The target was a response regulator from Cerasicoccus.

Target sequence: MQKILVIEPDKASRRTLQNLLSFMGYDEVAAADCQEALEIAAEQRVDIMLVNSSIPANECQNMRQLLFDAGIEVRIVAYAGSASAAKISQHVDDFLESPFIASALNQKIRLAV

Starting minibinder sequence: SAERMRKFLKNSLEILEENPGSSEEFKQLMKRDLRAGFALFLEENPAKSEEKKKIRKEIKKELEDLLKAVDDN

All structures and effects on binding described here were predicted by computation, and none was measured.

Round 1 tried Arg4Leu in the binder's first helix, and predicted binding was essentially unchanged. Arginine had rested against target Phe23 and hydrogen-bonded to its backbone. Leucine kept the packing and gave up the bond, which suggested that the bond contributed little. The starting design remained the baseline, the best design so far and the one on which the next mutation was made.

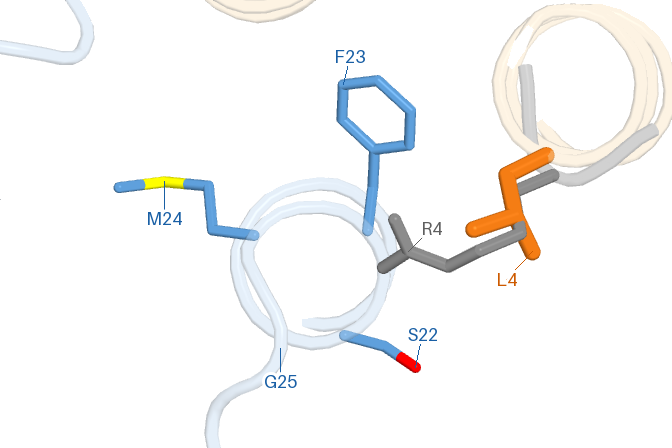
Arg4Leu, with the old side chain in gray, the new one in orange, and target Ser22, Phe23, Met24 and Gly25 in blue. Each close-up shows one of several predicted models, with close polar atoms joined by dashes; the discussion ignores those that don't recur across predictions.

In round 2, Ala36Ser in the binder's second helix left the modelled interface about as good as before. Alanine had touched target Ala102; serine also reached Ile101 and hydrogen-bonded to the Phe100 backbone. A hydroxyl must shed water to enter an interface, and that cost may have cancelled the gain. The baseline kept alanine.

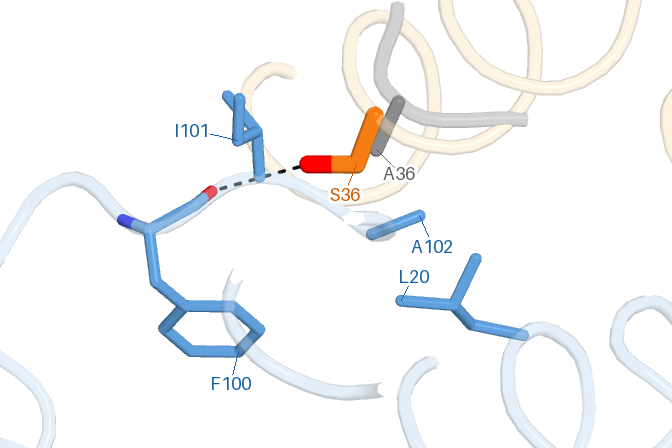
Ala36Ser beside target Leu20, Phe100, Ile101 and Ala102.

Phe41Leu, farther along the second helix, weakened predicted binding in round 3 and was dropped. Phenylalanine had only grazed target Phe23, and leucine made no consistent contact. So small a loss hardly explained the result, although the ring may have helped support the binder's own fold.

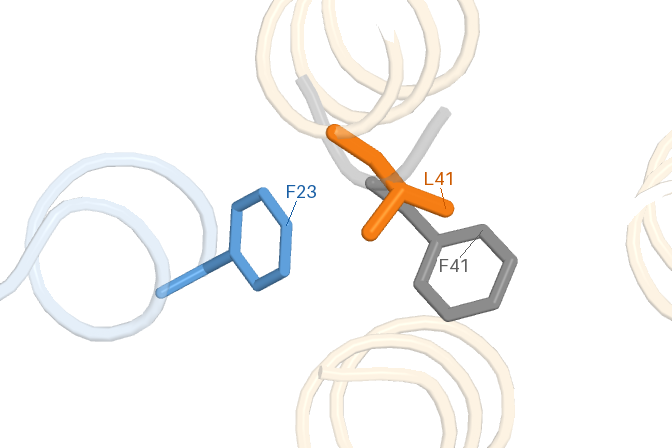
Phe41Leu near target Phe23.

Round 4 introduced Ile15Ser in the first helix, and the modelled interface deteriorated sharply. Isoleucine had lain against Arg15 and Thr16 on a target helix, whereas the serine variant could not be placed reliably on the target. Even polar residues offer carbon surfaces for packing, and serine was probably too small and polar to cover them. Isoleucine stayed.

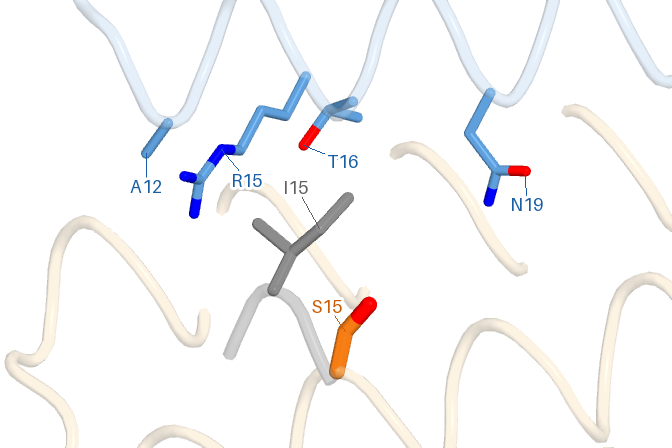
Ile15Ser with target Ala12, Arg15, Thr16 and Asn19.

With Asn19Met in round 5, predicted binding was weaker, so the baseline stood. This binder asparagine, in the loop between the helices, had touched target Ala12. Methionine left the binding arrangement uncertain, with no trustworthy new contacts to interpret. Asparagine adopts backbone shapes that most residues find awkward, so it may have suited the loop better.

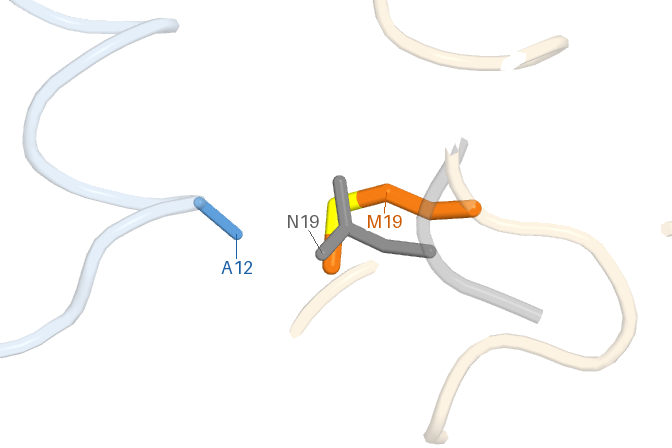
Asn19Met next to target Ala12.

Round 6 placed Gly37Tyr in the second helix and gave much weaker predicted binding. Glycine had sat just within reach of target Leu20 and Phe23, and with tyrosine no dependable model of the complex emerged. A glycine facing the target can mark a place where helices approach closely, so the ring probably had no room. It was discarded.

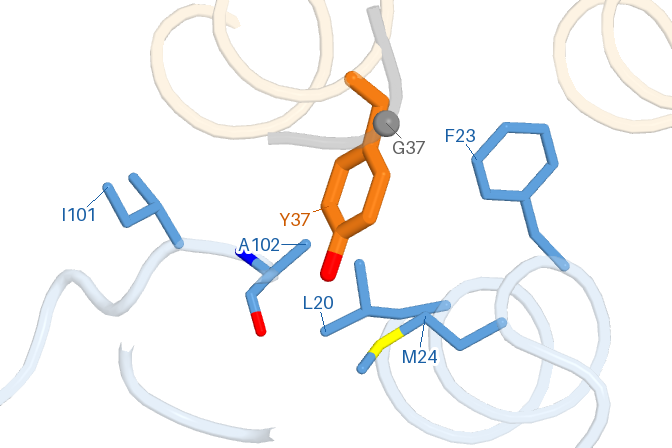
Gly37Tyr among target Leu20, Phe23, Met24, Ile101 and Ala102.

The modelled interface also deteriorated badly with Gly37Asp in round 7. Glycine's light contact with target Leu20 and Phe23 again gave way to an uncertain placement. Aspartate is smaller than tyrosine, but it would bring a charge to a nonpolar surface. Together, the two mutations suggested a tight site with little tolerance for bulk, and glycine was retained.

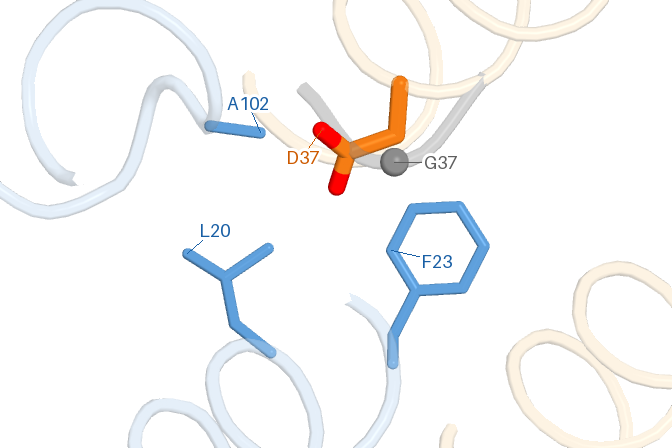
Gly37Asp with target Leu20, Phe23 and Ala102.

Round 8 tested Ile15Asp, for which predicted binding was far weaker. A salt bridge to target Arg15 might have seemed possible, but isoleucine's packing against Arg15 and Thr16 was replaced by no reliable arrangement at all. As with serine, the likely cause was the loss of a substantial hydrophobic side chain. The baseline was unchanged.

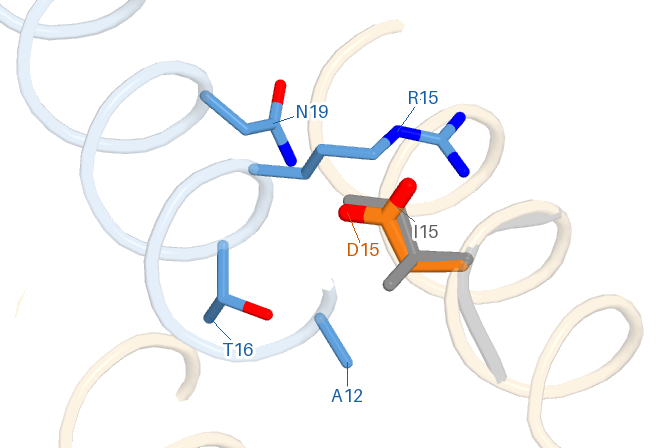
Ile15Asp, laid onto the earlier design's pose, with target Ala12, Arg15, Thr16 and Asn19.

Round 9 introduced Asp33Leu in the second helix, and the modelled interface improved. Aspartate had contacted target Leu20, while leucine nestled among Thr16, Leu17, Leu20 and Phe100. Elsewhere, binder Ile15 gained contact with target Ala12, and binder Leu29 with target Phe100. Leucine probably filled this largely nonpolar patch while removing the cost of burying a charge. This design became the baseline.

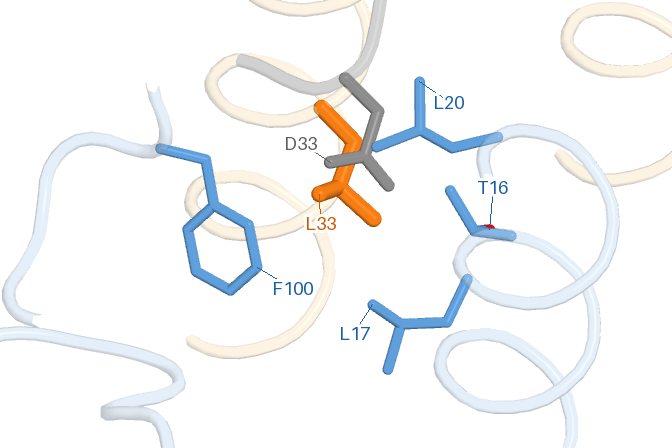
Asp33Leu among target Thr16, Leu17, Leu20 and Phe100.

Leu40Ile made no appreciable difference to predicted binding in round 10 and was not adopted. From the second helix, both side chains lay against target Phe23, Met24 and Ala102. This patch apparently accepted either branching pattern in a hydrophobic residue of that size.

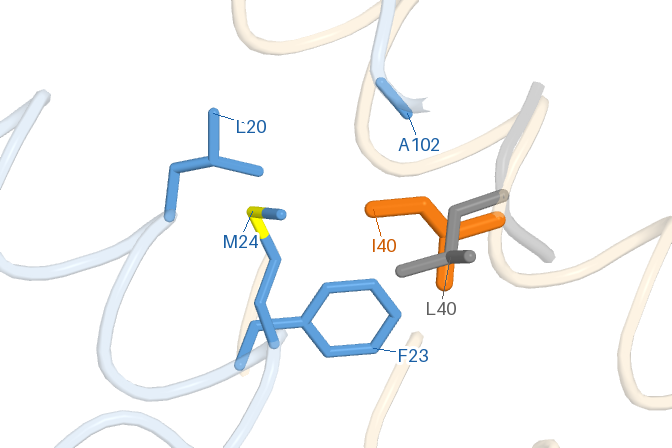
Leu40Ile beside target Leu20, Phe23, Met24 and Ala102.

In round 11, Leu29Asp in the second helix made predicted binding much weaker and was rejected. Leucine had contacted target Ser13 and Phe100, and aspartate kept only Phe100. The losses spread: binder Phe26 parted from target Ser13, binder Leu33 from target Leu17, and binder Leu40 from target Met24. A charge here may have disturbed the seating of the whole helix.

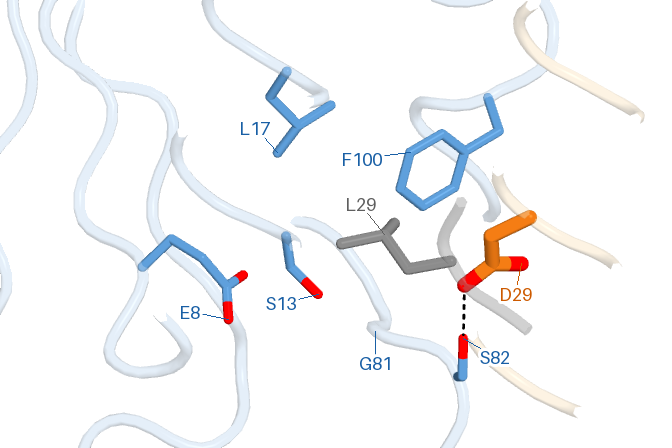
Leu29Asp with target residues including Glu8, Ser13, Leu17 and Phe100.

Round 12 lengthened a first-helix side chain through Asn11Gln, and the modelled interface deteriorated. Asparagine had both leaned against target Asn19 and hydrogen-bonded to it, but glutamine merely brushed it. Both carry an amide, so the extra methylene probably moved that group out of bonding position. The baseline kept asparagine.

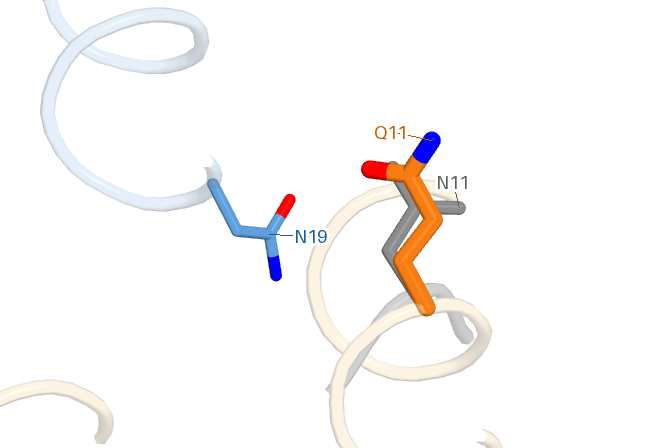
Asn11Gln next to target Asn19.

Predicted binding was far weaker with Leu29Ile in round 13, and leucine stayed. Where leucine had met target Ser13 and Phe100, isoleucine made only a faint contact with Ser13. Charge therefore could not be this position's only sensitivity. Isoleucine branches nearer the backbone, and leucine's shape seemed to matter here, although the same exchange had been tolerated at binder position 40.

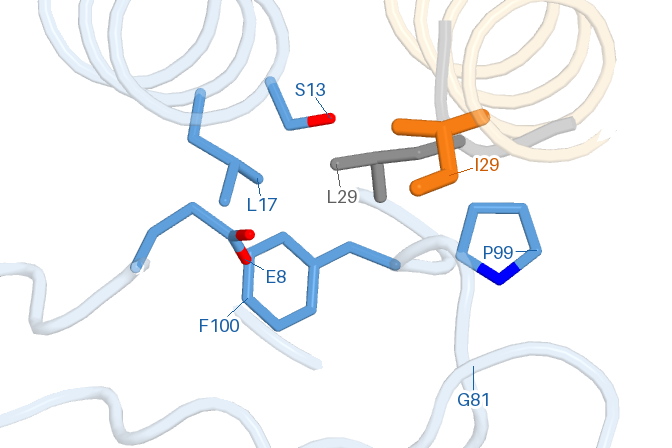
Leu29Ile with target residues including Ser13, Leu17, Pro99 and Phe100.

Round 14 reversed a charge early in the second helix with Glu25Arg, and predicted binding held about level. Glutamate had skimmed target Ser82. Arginine formed a salt bridge with target Glu8 and a hydrogen bond to target Asn52, while binder Leu40 lost contact with target Ala102. That loss, or the cost of ordering a flexible side chain, may have offset the new bonds. The mutation was not kept.

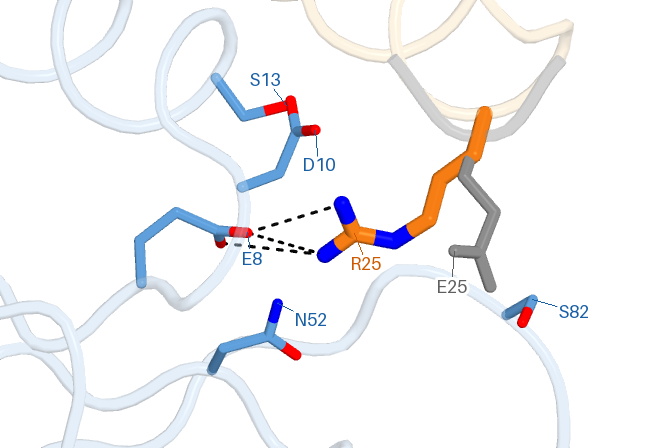
Glu25Arg near target Glu8, Asp10, Ser13, Asn52 and Ser82.

With Arg4Pro in round 15, predicted binding was stronger. Proline stayed against target Phe23 but lacked arginine's hydrogen bond to its backbone. Binder Leu29 also lost target Phe100, and binder Leu40 lost target Ala102, so the contacts did not explain the gain. Since leucine had made no difference here, proline's rigidity may have helped near the start of the helix, where it is often tolerated. Arg4Pro joined Asp33Leu in the baseline.

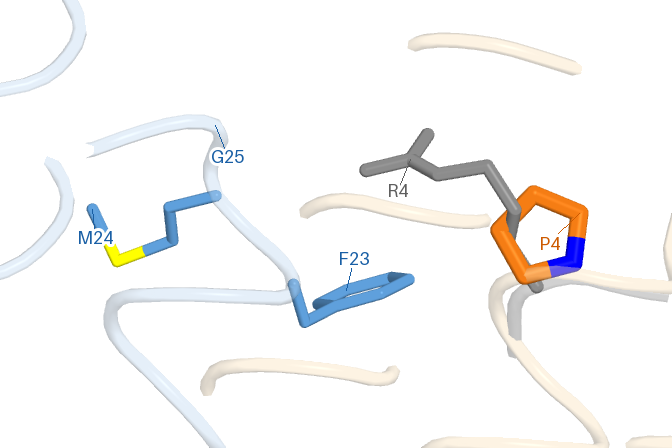
Arg4Pro beside target Phe23, Met24 and Gly25.

The modelled interface improved with Arg32Gln in round 16. In the baseline, this second-helix arginine had rested on Ser98 in a target loop. Glutamine instead lay against target Pro99 and hydrogen-bonded to the backbone of target Phe100, a residue that binder Ala36 now touched too. The shorter, neutral side chain seemed to suit the distance to the loop's backbone, and it was carried into the baseline.

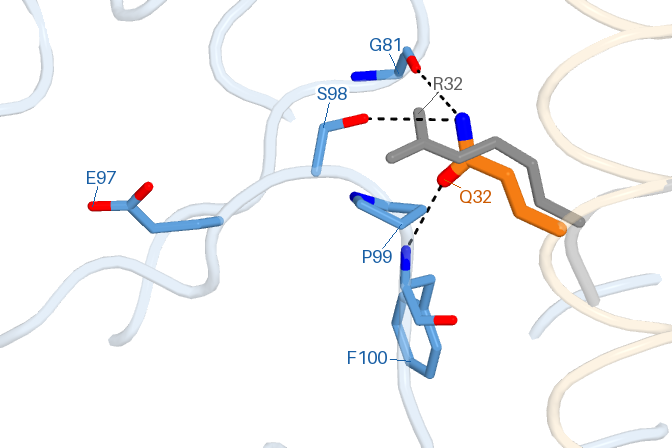
Arg32Gln with target Gly81, Glu97, Ser98, Pro99 and Phe100.

Round 17 added a hydroxyl in the second helix through Phe26Tyr, which weakened predicted binding. Tyrosine preserved phenylalanine's contacts with target Ala12 and Ser13 and added a hydrogen bond to Thr16. The contacts alone did not account for the decline; perhaps partly burying the hydroxyl cost more than its bond repaid. Phenylalanine remained.

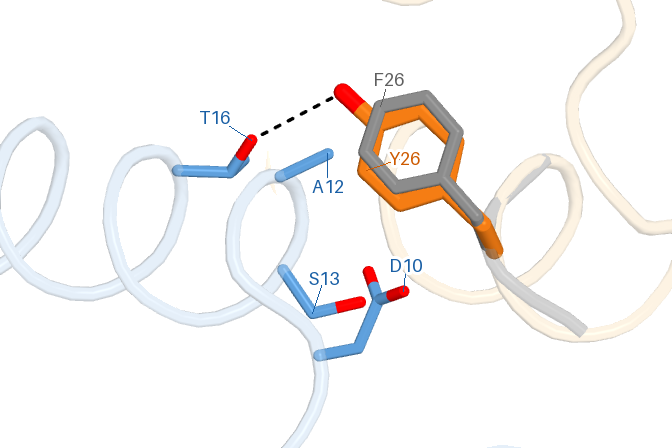
Phe26Tyr near target Asp10, Ala12, Ser13 and Thr16.

After Glu25Ser in round 18, the modelled interface was about as good as the baseline's, and glutamate was kept. By this stage glutamate had no persistent contact with the target, and serine made none either. Together with the arginine result, this suggested that binder position 25 contributed little.

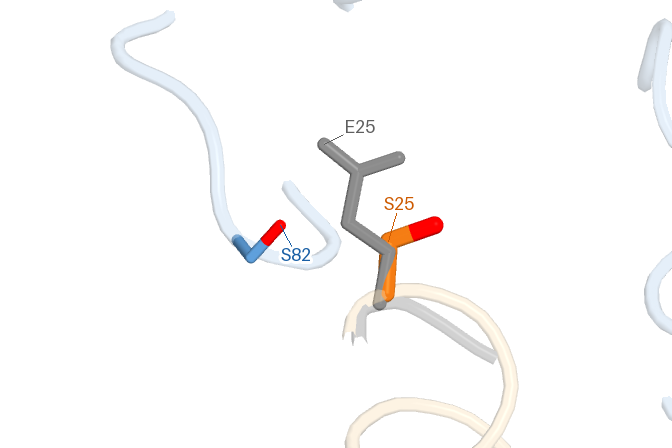
Glu25Ser with target Ser82.

Round 19 tried Glu18Asp in the first helix, with little change in predicted binding. Both acids formed a salt bridge with target Arg15, whose flexible side chain could presumably accommodate either length. The baseline stayed as it was.

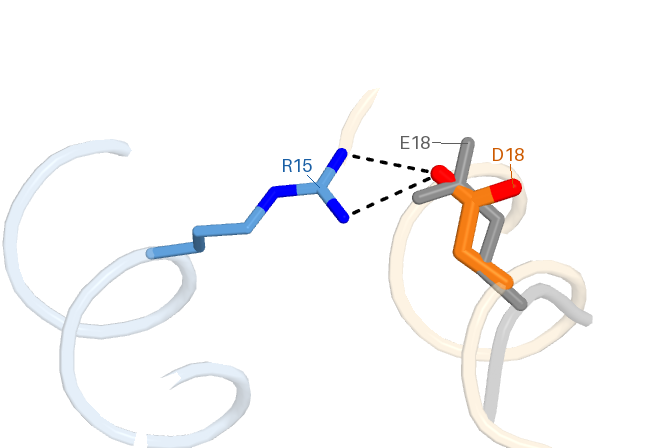
Glu18Asp next to target Arg15.

The best design overall was Arg4Pro+Arg32Gln+Asp33Leu. Its predicted binding was much stronger than that of the starting design, and its interface was modelled with confidence.

Final sequence: SAEPMRKFLKNSLEILEENPGSSEEFKQLMKQLLRAGFALFLEENPAKSEEKKKIRKEIKKELEDLLKAVDDN

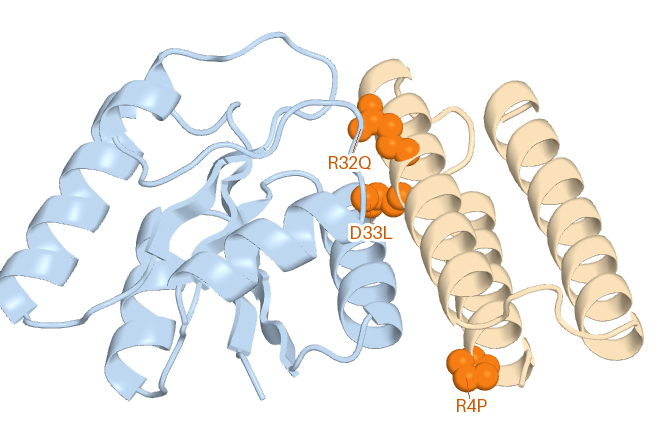
The whole final complex, with the target in pale blue, the binder in pale orange and the Arg4Pro+Arg32Gln+Asp33Leu side chains as orange spheres.

The predictions favored well-fitted hydrophobic side chains along the target helix from Ala12 to Met24. At one end, the binder's Ile15, Phe26 and Leu29 covered the target's Ala12, Ser13 and Arg15. In the middle, binder Leu33 joined target Thr16, Leu17, Leu20 and Phe100. At the other end, the binder's Pro4, Met5, Phe8 and Leu40 surrounded target Phe23, although Met5 and Phe8 were never varied. Binder position 40 accepted leucine or isoleucine, whereas position 29 favored leucine.

Around that core, the predictions favored polar groups of suitable reach: binder Asn11 for target Asn19, binder Gln32 for the target Phe100 backbone, and either acid at binder position 18 for target Arg15. They also favored keeping the binder's own Asn19 and Phe41. They disfavored small polar or acidic residues at binder position 15, aspartate at 29 or 33, isoleucine at 29, tyrosine at 26, and bulk or charge in place of Gly37. An added hydrogen bond or salt bridge did not by itself ensure stronger predicted binding.